# Mutating an antibody Fv against a DUF1828 domain protein

The starting design was an antibody Fv, with heavy and light variable domains, set against a DUF1828 domain-containing protein from Companilactobacillus sp.

Target: MDNKEYFTFPFEVGPLNGVKLRSISDSGMTYISDEGKVVSKLVVSGISPTKIEECAAKFGVTFADQILSIKVNNSELKMGKDKILQTILILATSR

Starting design: VH: EVQLVESGGGVVQPGGSLRLSCVASGFTFSKYRMNWVRQAPGKGLEWVAFVSSDGILQYYAESVRGRFTISRDDSKNTVFLQMDSLRPEDTAIYYCAKDKVYVTPHGRVSLLEHWGQGTLVTVSS VL: QSALTQPASVSGSPGQSITISCTGTTSDDIDFDFVSWYQQHPGKAPKAIIFDVSKRPSGISNRFSGSKFGNTASLTISGLQAEDEADYYCAADIGLYPWLFGGGTKVTVL

Predicted structure:
């Protein structure tokens, strides 16, 4: 089994009551994802998928298949977490 | 009408390689995540790999990781599975499947919406 | 380890209702709230019949219904017909590696 980790952030912002991200490490790369859980809450709260895509792109975060994710080298894990969290927090506070 | 047509299956010895192709039609290929799912003779379904709609994320079942590579060529509406270091337990019918992802009030939902007819891979000495 | 457990077989007579269970083991990777079901006739590719626990894709008979209680999803086939004889698989989407399948259930129409 790959190295799987969950990161929980106790942000209570907008439609969010905590943010849980998952990372999976494979061959020197790490994938960090909301697994669609944050995206679904944002969309249900009225934030358009187009707005999610535009915001994600500004931070180098991928929005595809209704999932927010970022692929980074293992040495860049903190930067990857920060980018996907920044994307999420901006979207959660926007209207 | 959505169609998925797999090809490239055959008989190969252990340690050998094969490359499967799945040609898609009837939908905007670049908008959908694509999957390979296999079924050993007389056995159940086992998910093998996916490639995200934008091609950036590839992920694999533990049983094939490091040996198989999924890729897509959106200009040809084709998803590929490169299979290296094949083992007898890789013997199966390999299906290409298009999934579709929804957001509902309950969360993100996905569905393996359309499947090809499969291509048979036999790994035997 | 994540697993979806189904009975190996279920049988019924024409016109009756049968139910197939799909029980998840405790795992932090399974999003069991979004189970889908697939029907596979011998020699054919699988076909999606239920998603999001209880919803039917377009063209699927309302004789097929789905439900969930706790970590168990159920597929019910009412008004059982000969053509319902097939293998049935539950599956769960778990994000980055989206598909975990149950072991399958052979339905026999007596």
């Amino acid at each position: 089994m790959d190295n799987k980790e969950y990161f929980t952030f106790p942000f209570e912002v907008g439609p969010l009551n905590g943010v849980k991200l998952r990372s999976i490490s494979d061959s020197g790369m790490t994938y960090i994802s909301d697994e669609g859980k944050v995206v679904s809450k944002l969309v249900v709260s009225g934030i358009s998928p187009t707005k999610i895509e535009e915001c994600a792109a500004k931070f180098g975060v991928t929005f595809a298949d209704q999932i927010l994710s970022i692929k980074v080298n293992n040495s860049e894990l903190k930067m990857g977490k920060d980018k996907i969290l920044q994307t999420i927090l901006i979207l959660a506070t926007s209207r | 009408e959505v169609q998925l047509v797999e090809s490239g299956g055959g008989v190969v010895q252990p340690g050998g390689s094969l490359r499967l192709s799945c040609v898609a039609s009837g939908f905007t290929f670049s908008k959908y995540r694509m999957n390979w799912v296999r079924q050993a003779p007389g056995k159940g379904l086992e998910w093998v790999a996916f490639v995200s709609s934008d091609g950036i994320l590839q992920y694999y079942a533990e049983s094939v990781r490091g040996r198989f590579t999924i890729s897509r060529d959106d200009s040809k509406n084709t998803v590929f599975l490169q299979m290296d270091s094949l083992r007898p337990e890789d013997t199966a019918i390999y299906y290409c499947a298009k999934d579709k992802v929804y957001v509902t009030p309950h969360g993100r939902v996905s569905l393996l919406e359309h499947w090809g007819q499969g291509t048979l891979v036999t790994v035997s000495s | 380890q994540s697993a979806l457990t189904q009975p190996a077989s279920v049988s019924g007579s024409p016109g009756q209702s049968i139910t197939i269970s799909c029980t998840g083991t405790t795992s932090d990777d399974i999003d069991f709230d979004f189970v889908s079901w697939y029907q596979q006739h011998p020699g054919k590719a699988p076909k999606a019949i239920i998603f999001d626990v209880s919803k039917r894709p377009s063209g699927i008979s309302n004789r097929f219904s789905g439900s969930k209680f706790g970590n168990t999803a159920s597929l019910t086939i009412s008004g059982l017909q000969a053509e319902d004889e097939a293998d049935y698989y539950c599956a769960a989407d778990i994000g980055l590696y989206p598909w975990l399948f149950g072991g399958g259930t052979k339905v026999t129409v007596l």

All structures and binding changes here were computed, and none was measured in the lab. Numbering is sequential along each chain. Binder residues are labelled heavy or light, and all others belong to the target.

Heavy Ser53 hydrogen-bonded to target Asp65, with heavy Arg33 alongside, while heavy CDR3 lay against Ser40, Val43, Gln66 and Ile67. Heavy Tyr59 and Arg65 held Asp2. Light CDR3 covered strand residues including Ile24 and Tyr31, and light Asp29 and Asp31 paired with Lys4, Arg22 and Lys37.

## 1. Heavy Gly107 and light Tyr97

With aspartate in place of heavy Gly107 and phenylalanine in place of light Tyr97, the complex was predicted to be far less stable. No reliable pose emerged. The glycine had grazed Ser40, and the tyrosine had hydrogen-bonded to Lys4 and packed against Arg22 and Ile24. Aspartate may have strained heavy CDR3, but the mutations were not separated.

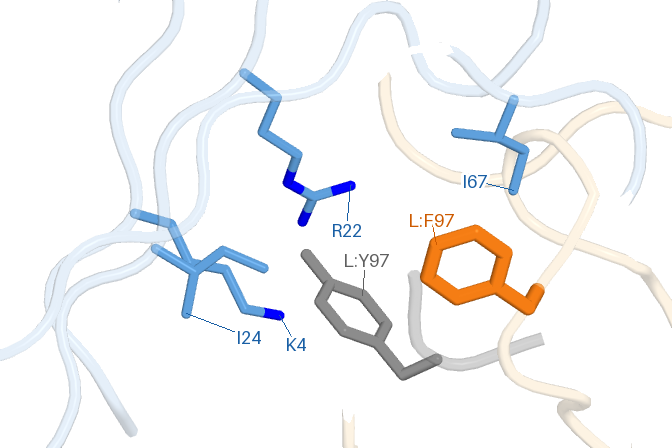
Phenylalanine (orange) in place of light Tyr97 (gray), overlaid on the earlier pose, with target Lys4, Arg22, Ile24 and Ile67 (blue). Throughout, dashed lines are the polar contacts of just the one model drawn; the description keeps to bonds found in a majority of the models.

## 2. Heavy Ser53 and Gln58

When leucine replaced heavy Ser53 and asparagine replaced heavy Gln58, the modelled complex was much weaker. Its pose was uncertain. The glutamine had only brushed the target, whereas the serine had hydrogen-bonded to Asp65. Leucine is bulkier and has no hydroxyl, making it the likelier cause.

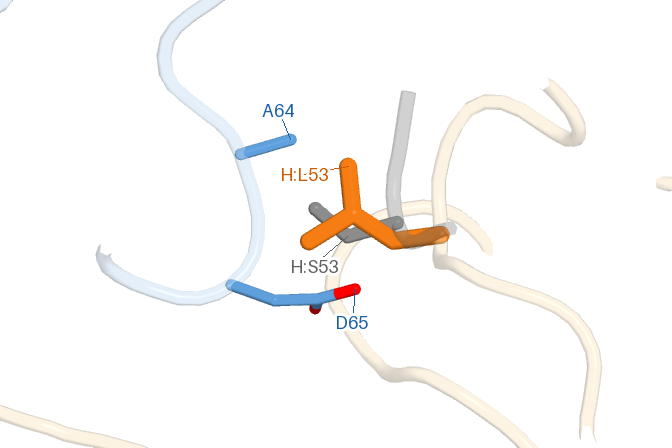
Leucine in place of heavy Ser53, near target Ala64 and Asp65.

## 3. Heavy Leu57 and Pro105

Isoleucine in place of heavy Leu57, with leucine in place of heavy Pro105, appeared neutral for predicted binding. Isoleucine kept the hydrophobic contact with Tyr31, and the new leucine packed against Val44, which proline had scarcely reached. Neither was kept.

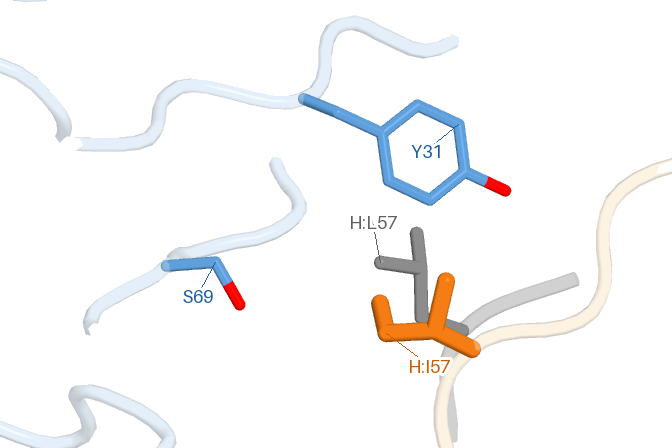
Isoleucine in place of heavy Leu57, near target Tyr31 and Ser69.

## 4. Light Tyr97

With glutamine in place of light Tyr97, the modelled association seemed to improve. Glutamine only grazed Lys4, giving up the tyrosine's hydrogen bond and its packing on Arg22 and Ile24, while heavy Ile56 gained contact with Lys71. A slimmer side chain may have let the Fv settle differently, though the contacts offered no clear explanation. This candidate became the working design.

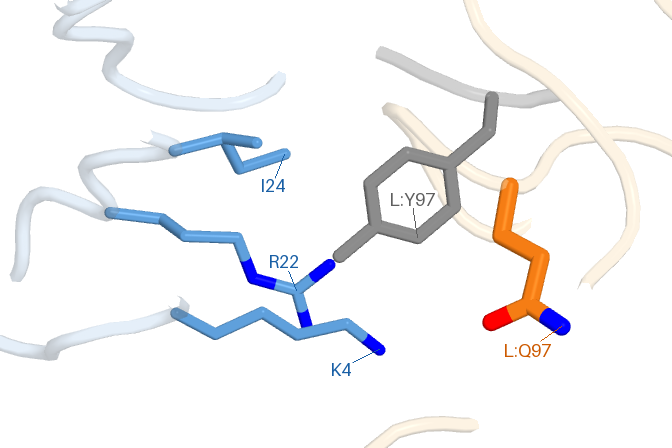
Glutamine in place of light Tyr97, near target Lys4, Arg22 and Ile24.

## 5. Heavy Leu57 and light Gly95

Isoleucine in place of heavy Leu57, with tyrosine in place of light Gly95, was predicted to be detrimental to binding. Isoleucine again lay on Tyr31. The tyrosine packed against Glu35 and Lys37, where glycine had just skimmed Glu35, but light Asp29 lost a hydrogen bond to Tyr6 and light Leu96 left Ser33. The candidate was dropped.

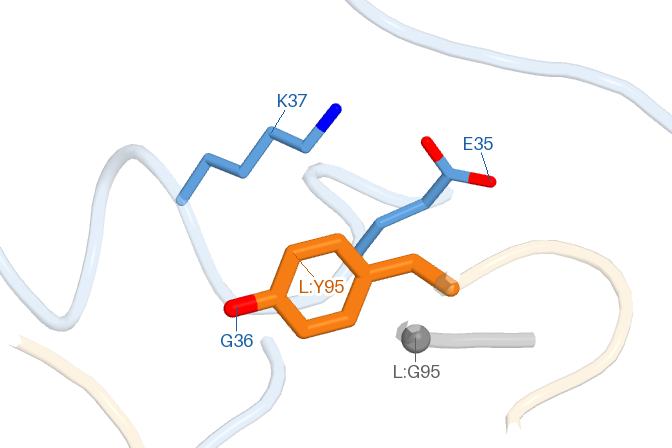
Tyrosine in place of light Gly95, near target Glu35, Gly36 and Lys37.

## 6. Heavy Lys100 and light Gly95

Given arginine in place of heavy Lys100 and tyrosine in place of light Gly95, the complex was expected to be less stable. Neither basic side chain held a steady target contact. This time the tyrosine lay on Ile67, while light Leu96 again left Ser33 and heavy Tyr59 shifted from Ile24 to Tyr31, suggesting a displaced Fv.

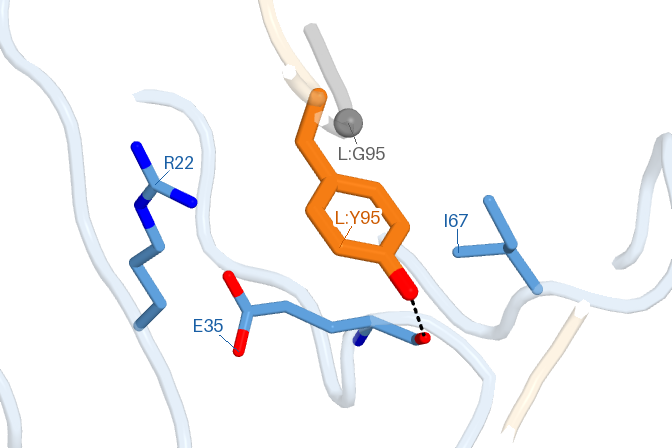
Tyrosine in place of light Gly95, with the old binder overlaid on the new pose, near target Arg22, Glu35 and Ile67.

## 7. Heavy Ser52 and Ile56

When threonine replaced heavy Ser52 and tyrosine replaced heavy Ile56, the predicted complex was weaker. Threonine, like serine, hardly met Asp65. The tyrosine kept the Lys71 contact and added Thr62, but light Asp29 parted from Tyr6 and light Leu96 from Ile24. Extra bulk on the heavy side may have unseated the light chain.

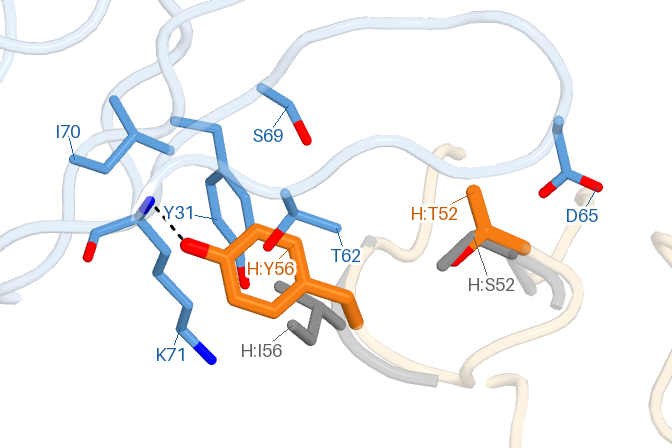
Tyrosine in place of heavy Ile56 and threonine in place of heavy Ser52, near target Thr62, Asp65 and Lys71.

## 8. Heavy Gln58 and light Phe32

Aspartate in place of heavy Gln58, with leucine in place of light Phe32, appeared to leave computed binding about level. The shorter aspartate lost the hydrogen bond that glutamine made to Tyr31 in the working design, so that bond looked dispensable. Light position 32 had no lasting contact either way. Neither mutation was retained.

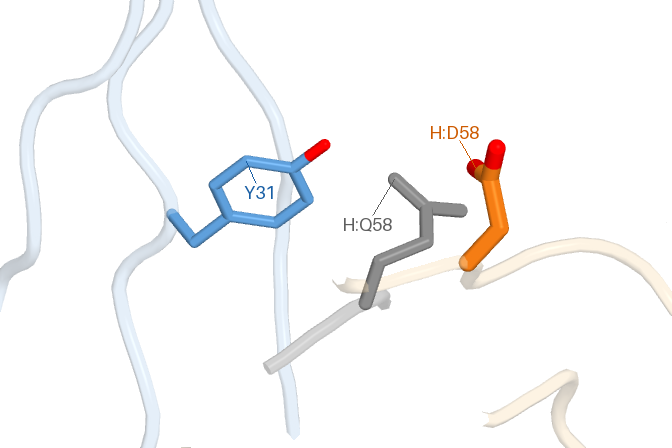
Aspartate in place of heavy Gln58, near target Tyr31.

## 9. Heavy Ile56 and Arg108

With valine in place of heavy Ile56 and tyrosine in place of heavy Arg108, the modelled association deteriorated sharply. No dependable pose remained. The arginine had hydrogen-bonded to the Asp65 backbone and lain along Gln66 and Ile67, which a rigid ring might not reproduce. Heavy Ile56 had lost its Lys71 contact harmlessly in candidate 8, so suspicion fell mainly on replacing the arginine.

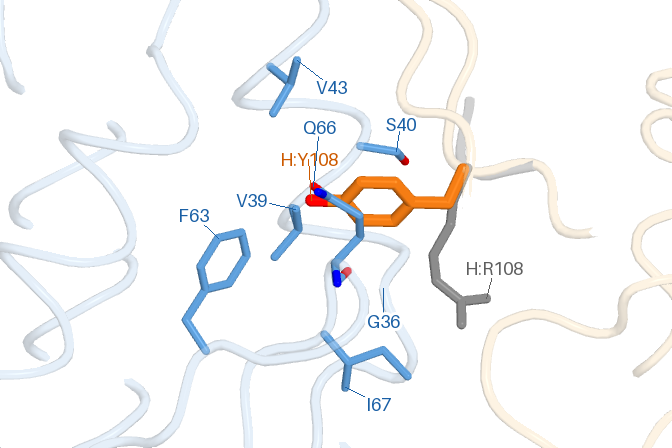
Tyrosine in place of heavy Arg108, overlaid on the earlier pose, near target Ser40, Gln66 and Ile67.

## 10. Heavy Thr104 and light Ile94

Serine in place of heavy Thr104, with valine in place of light Ile94, was predicted to be neutral for binding. Each removed one carbon from a peripheral residue. Heavy position 104 still just reached Val44, and light position 94 brushed Arg22 as well as Glu35. The working design stood.

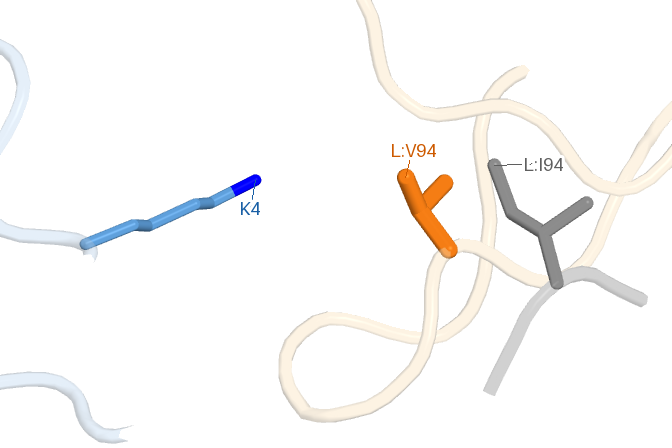
Valine in place of light Ile94, near target Lys4.

## 11. Light Gly95

With tyrosine in place of light Gly95 as the only mutation, the complex was expected to be less stable. The ring packed against Ile24, Ser33 and Glu35, but light Leu96 lost Ser33, light Asp29 lost Tyr6 and heavy Arg108 lost Gln66. In this loop, the tyrosine seemed to gain contacts at other residues' expense.

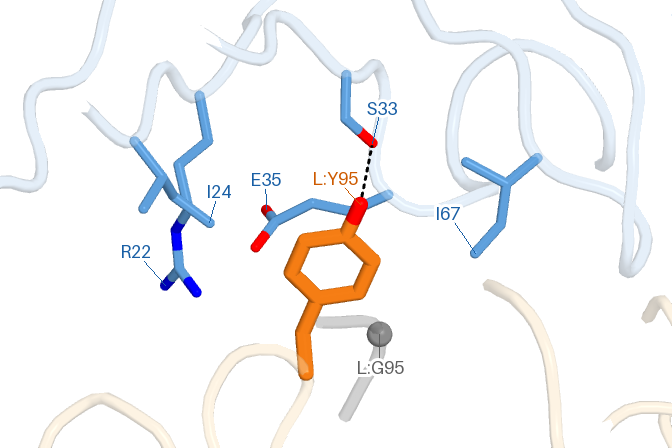
Tyrosine in place of light Gly95, near target Ile24, Ser33 and Glu35.

## 12. Heavy Tyr59 and light Leu96

When isoleucine replaced heavy Tyr59 and methionine replaced light Leu96, the modelled complex was about as tight as before. Isoleucine gave up the tyrosine's packing on Ile24. Methionine, also flexible and hydrophobic, kept leucine's contacts with Ile24 and Ser33 and exchanged Glu35 for Tyr31. Neither was carried forward.

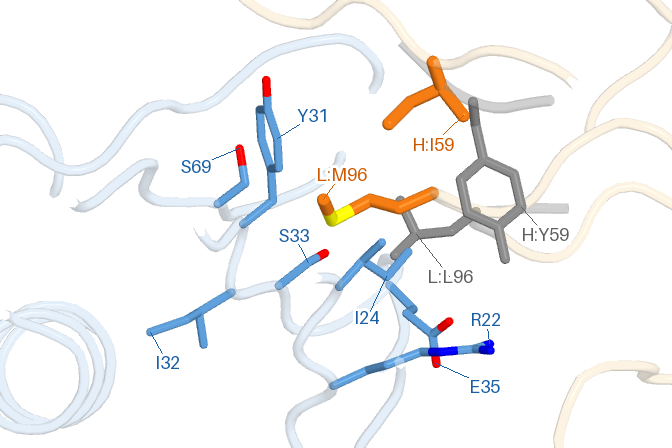
Methionine in place of light Leu96 and isoleucine in place of heavy Tyr59, near target Ile24, Tyr31 and Ser33.

## 13. Light Gly95 and Pro98

Tyrosine in place of light Gly95, with glycine in place of light Pro98, appeared to boost predicted binding greatly. The tyrosine packed against Glu35 and Lys37, light Leu96 moved from Ile24 to Ile67, and light Gln97 took up Ile24. Light position 98 had no steady contact before or after.

Since the tyrosine alone had been unfavorable, the glycine made the difference, perhaps by freeing the loop to accommodate the ring. Glycine was not tried alone. Both mutations entered the working design.

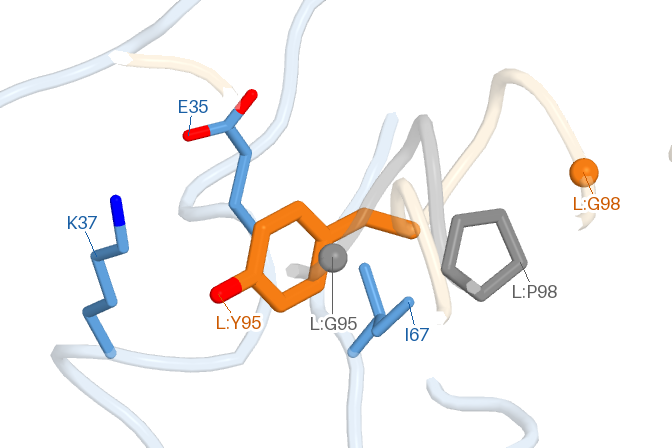
Tyrosine in place of light Gly95 and glycine in place of light Pro98, near target Glu35, Lys37 and Ile67.

## 14. Heavy Tyr32 and Tyr59

With leucine in place of both heavy Tyr32 and heavy Tyr59, the computed association seemed to deteriorate badly. Their respective contacts with Asp65 and Ile24 vanished, and light Leu96 left Ser33 and Ile67. A new salt bridge from heavy Arg33 to Asp65 did not compensate. Heavy Tyr59 had been replaceable in candidate 12, so the cause may have been heavy position 32 or the changed working design.

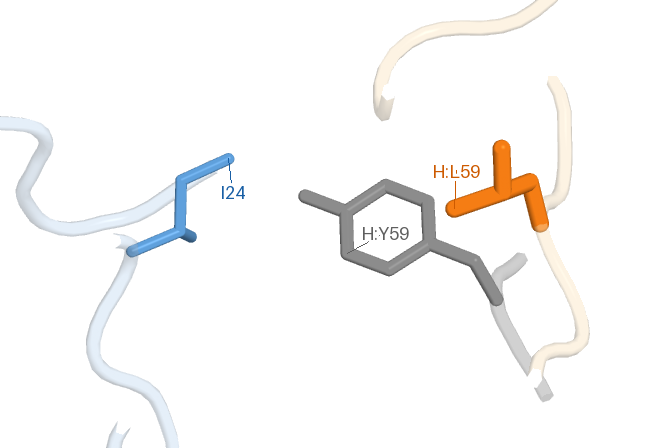
Leucine in place of heavy Tyr59, near target Ile24.

## 15. Heavy Leu57 and light Val35

Isoleucine in place of both heavy Leu57 and light Val35 was predicted to benefit binding. Heavy position 57 still lay on Tyr31, light position 35 still had no steady contact, and light Tyr95 lost Lys37. These contacts did not explain the gain, and neither mutation was tested alone. Both joined the working design.

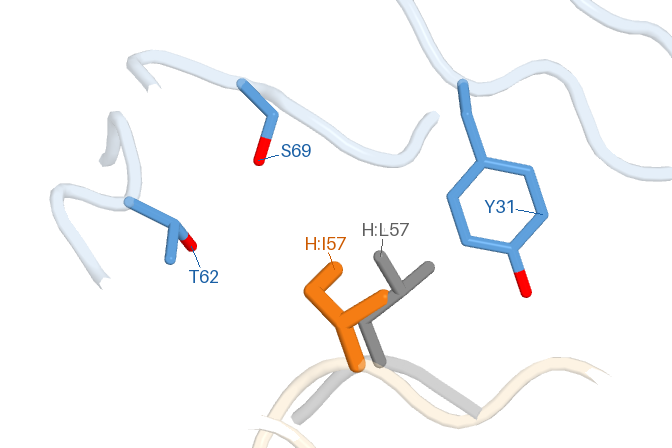
Isoleucine in place of heavy Leu57, near target Tyr31, Thr62 and Ser69.

## 16. Light Leu96 and Gln97

Given alanine in place of light Leu96 and tyrosine in place of light Gln97, the complex was expected to be less stable. Alanine met only Arg22, abandoning Tyr31, Ser33 and Ile67, and tyrosine kept Lys4 but not Ile24. Heavy Tyr59 and Arg65 also released Asp2, and light Asp29 lost its Lys4 salt bridge. Alanine was probably too small for this patch, though the tyrosine may have contributed.

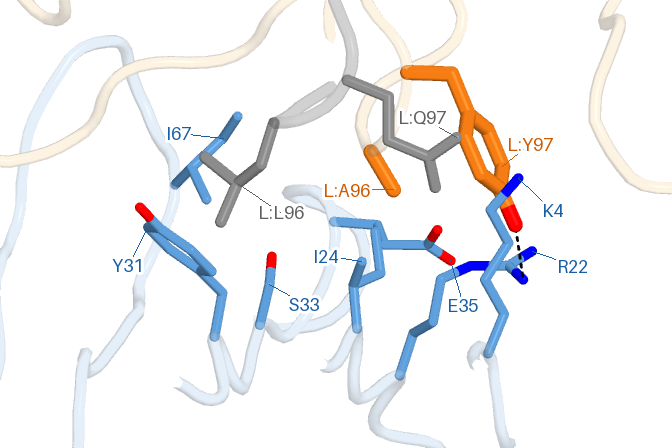
Alanine in place of light Leu96 and tyrosine in place of light Gln97, near target Lys4, Arg22, Ile24, Tyr31, Ser33 and Ile67.

## 17. Heavy Arg33 and Ser53

When lysine replaced both heavy Arg33 and heavy Ser53, the predicted complex was far weaker. It had no trustworthy pose. Both original residues had met Asp65. Although lysine complements that charge, the site may need serine's compact hydrogen bonding, as candidate 2 also suggested.

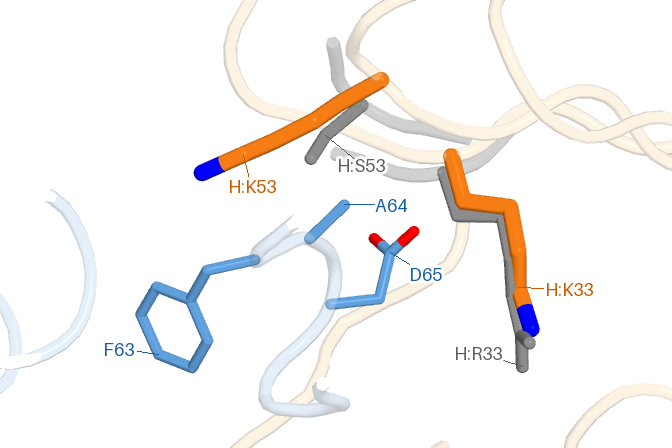
Lysines in place of heavy Ser53 and Arg33, near target Phe63, Ala64 and Asp65.

## 18. Light Tyr95

Leucine in place of light Tyr95 appeared to compromise predicted binding severely. Leucine kept the Glu35 contact and reached Ile67, which light Leu96 lost. Heavy Arg108 gained a backbone hydrogen bond with Ser40, but heavy Tyr59 and Arg65 let go of Asp2. The flat, polar-tipped tyrosine probably suited this charged edge better and helped hold the Fv in position.

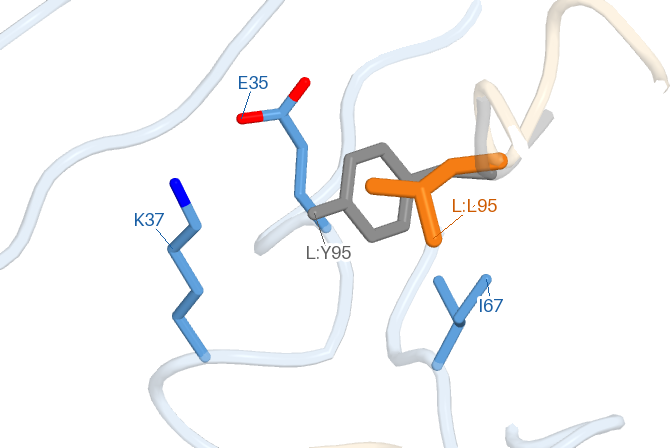
Leucine in place of light Tyr95, near target Glu35, Lys37 and Ile67.

## The final design

Candidate 15 was the best overall, carrying heavy Ile57 and light Ile35, Tyr95, Gln97 and Gly98. Its interface was confidently modelled, and it was predicted to bind far better than the starting design.

Final design: VH: EVQLVESGGGVVQPGGSLRLSCVASGFTFSKYRMNWVRQAPGKGLEWVAFVSSDGIIQYYAESVRGRFTISRDDSKNTVFLQMDSLRPEDTAIYYCAKDKVYVTPHGRVSLLEHWGQGTLVTVSS VL: QSALTQPASVSGSPGQSITISCTGTTSDDIDFDFISWYQQHPGKAPKAIIFDVSKRPSGISNRFSGSKFGNTASLTISGLQAEDEADYYCAADIYLQGWLFGGGTKVTVL

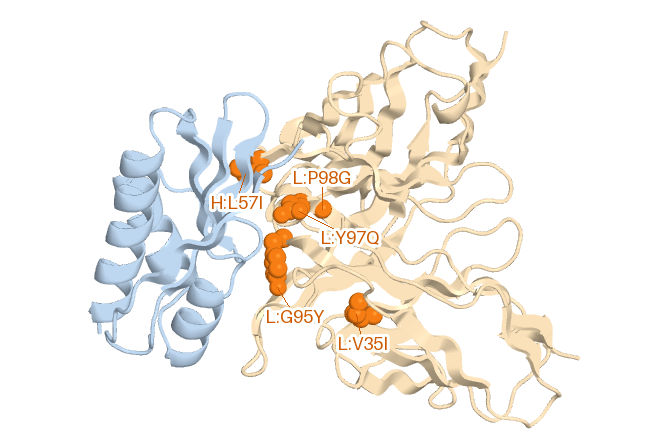
The final complex, with the target pale blue, the binder pale orange and the side chains that differ from the start as orange spheres.

## What the predictions favor

Around target Asp65, the predictions favored a small hydrogen-bonding serine at heavy 53, with arginines at heavy 33 and 108. Hydrophobic side chains suited the nearby surface: heavy Val103 on Val43, heavy Ile57 on Tyr31, and light Leu96 across Tyr31, Ser33 and Ile67. Complementary charges held the edge, with light Asp29 against Lys4 and Arg22, and heavy Arg65 against Asp2 and Asp26.

In light CDR3, they favored glutamine over tyrosine at 97, and tyrosine at 95 beside Glu35 when glycine occupied 98. They disfavored that tyrosine alongside light Pro98, and leucine in its place. Paired mutations also cautioned against enlarging heavy Ser53, replacing heavy Arg108 with a ring or shrinking light Leu96. Added contacts often brought no predicted gain when established ones slipped elsewhere.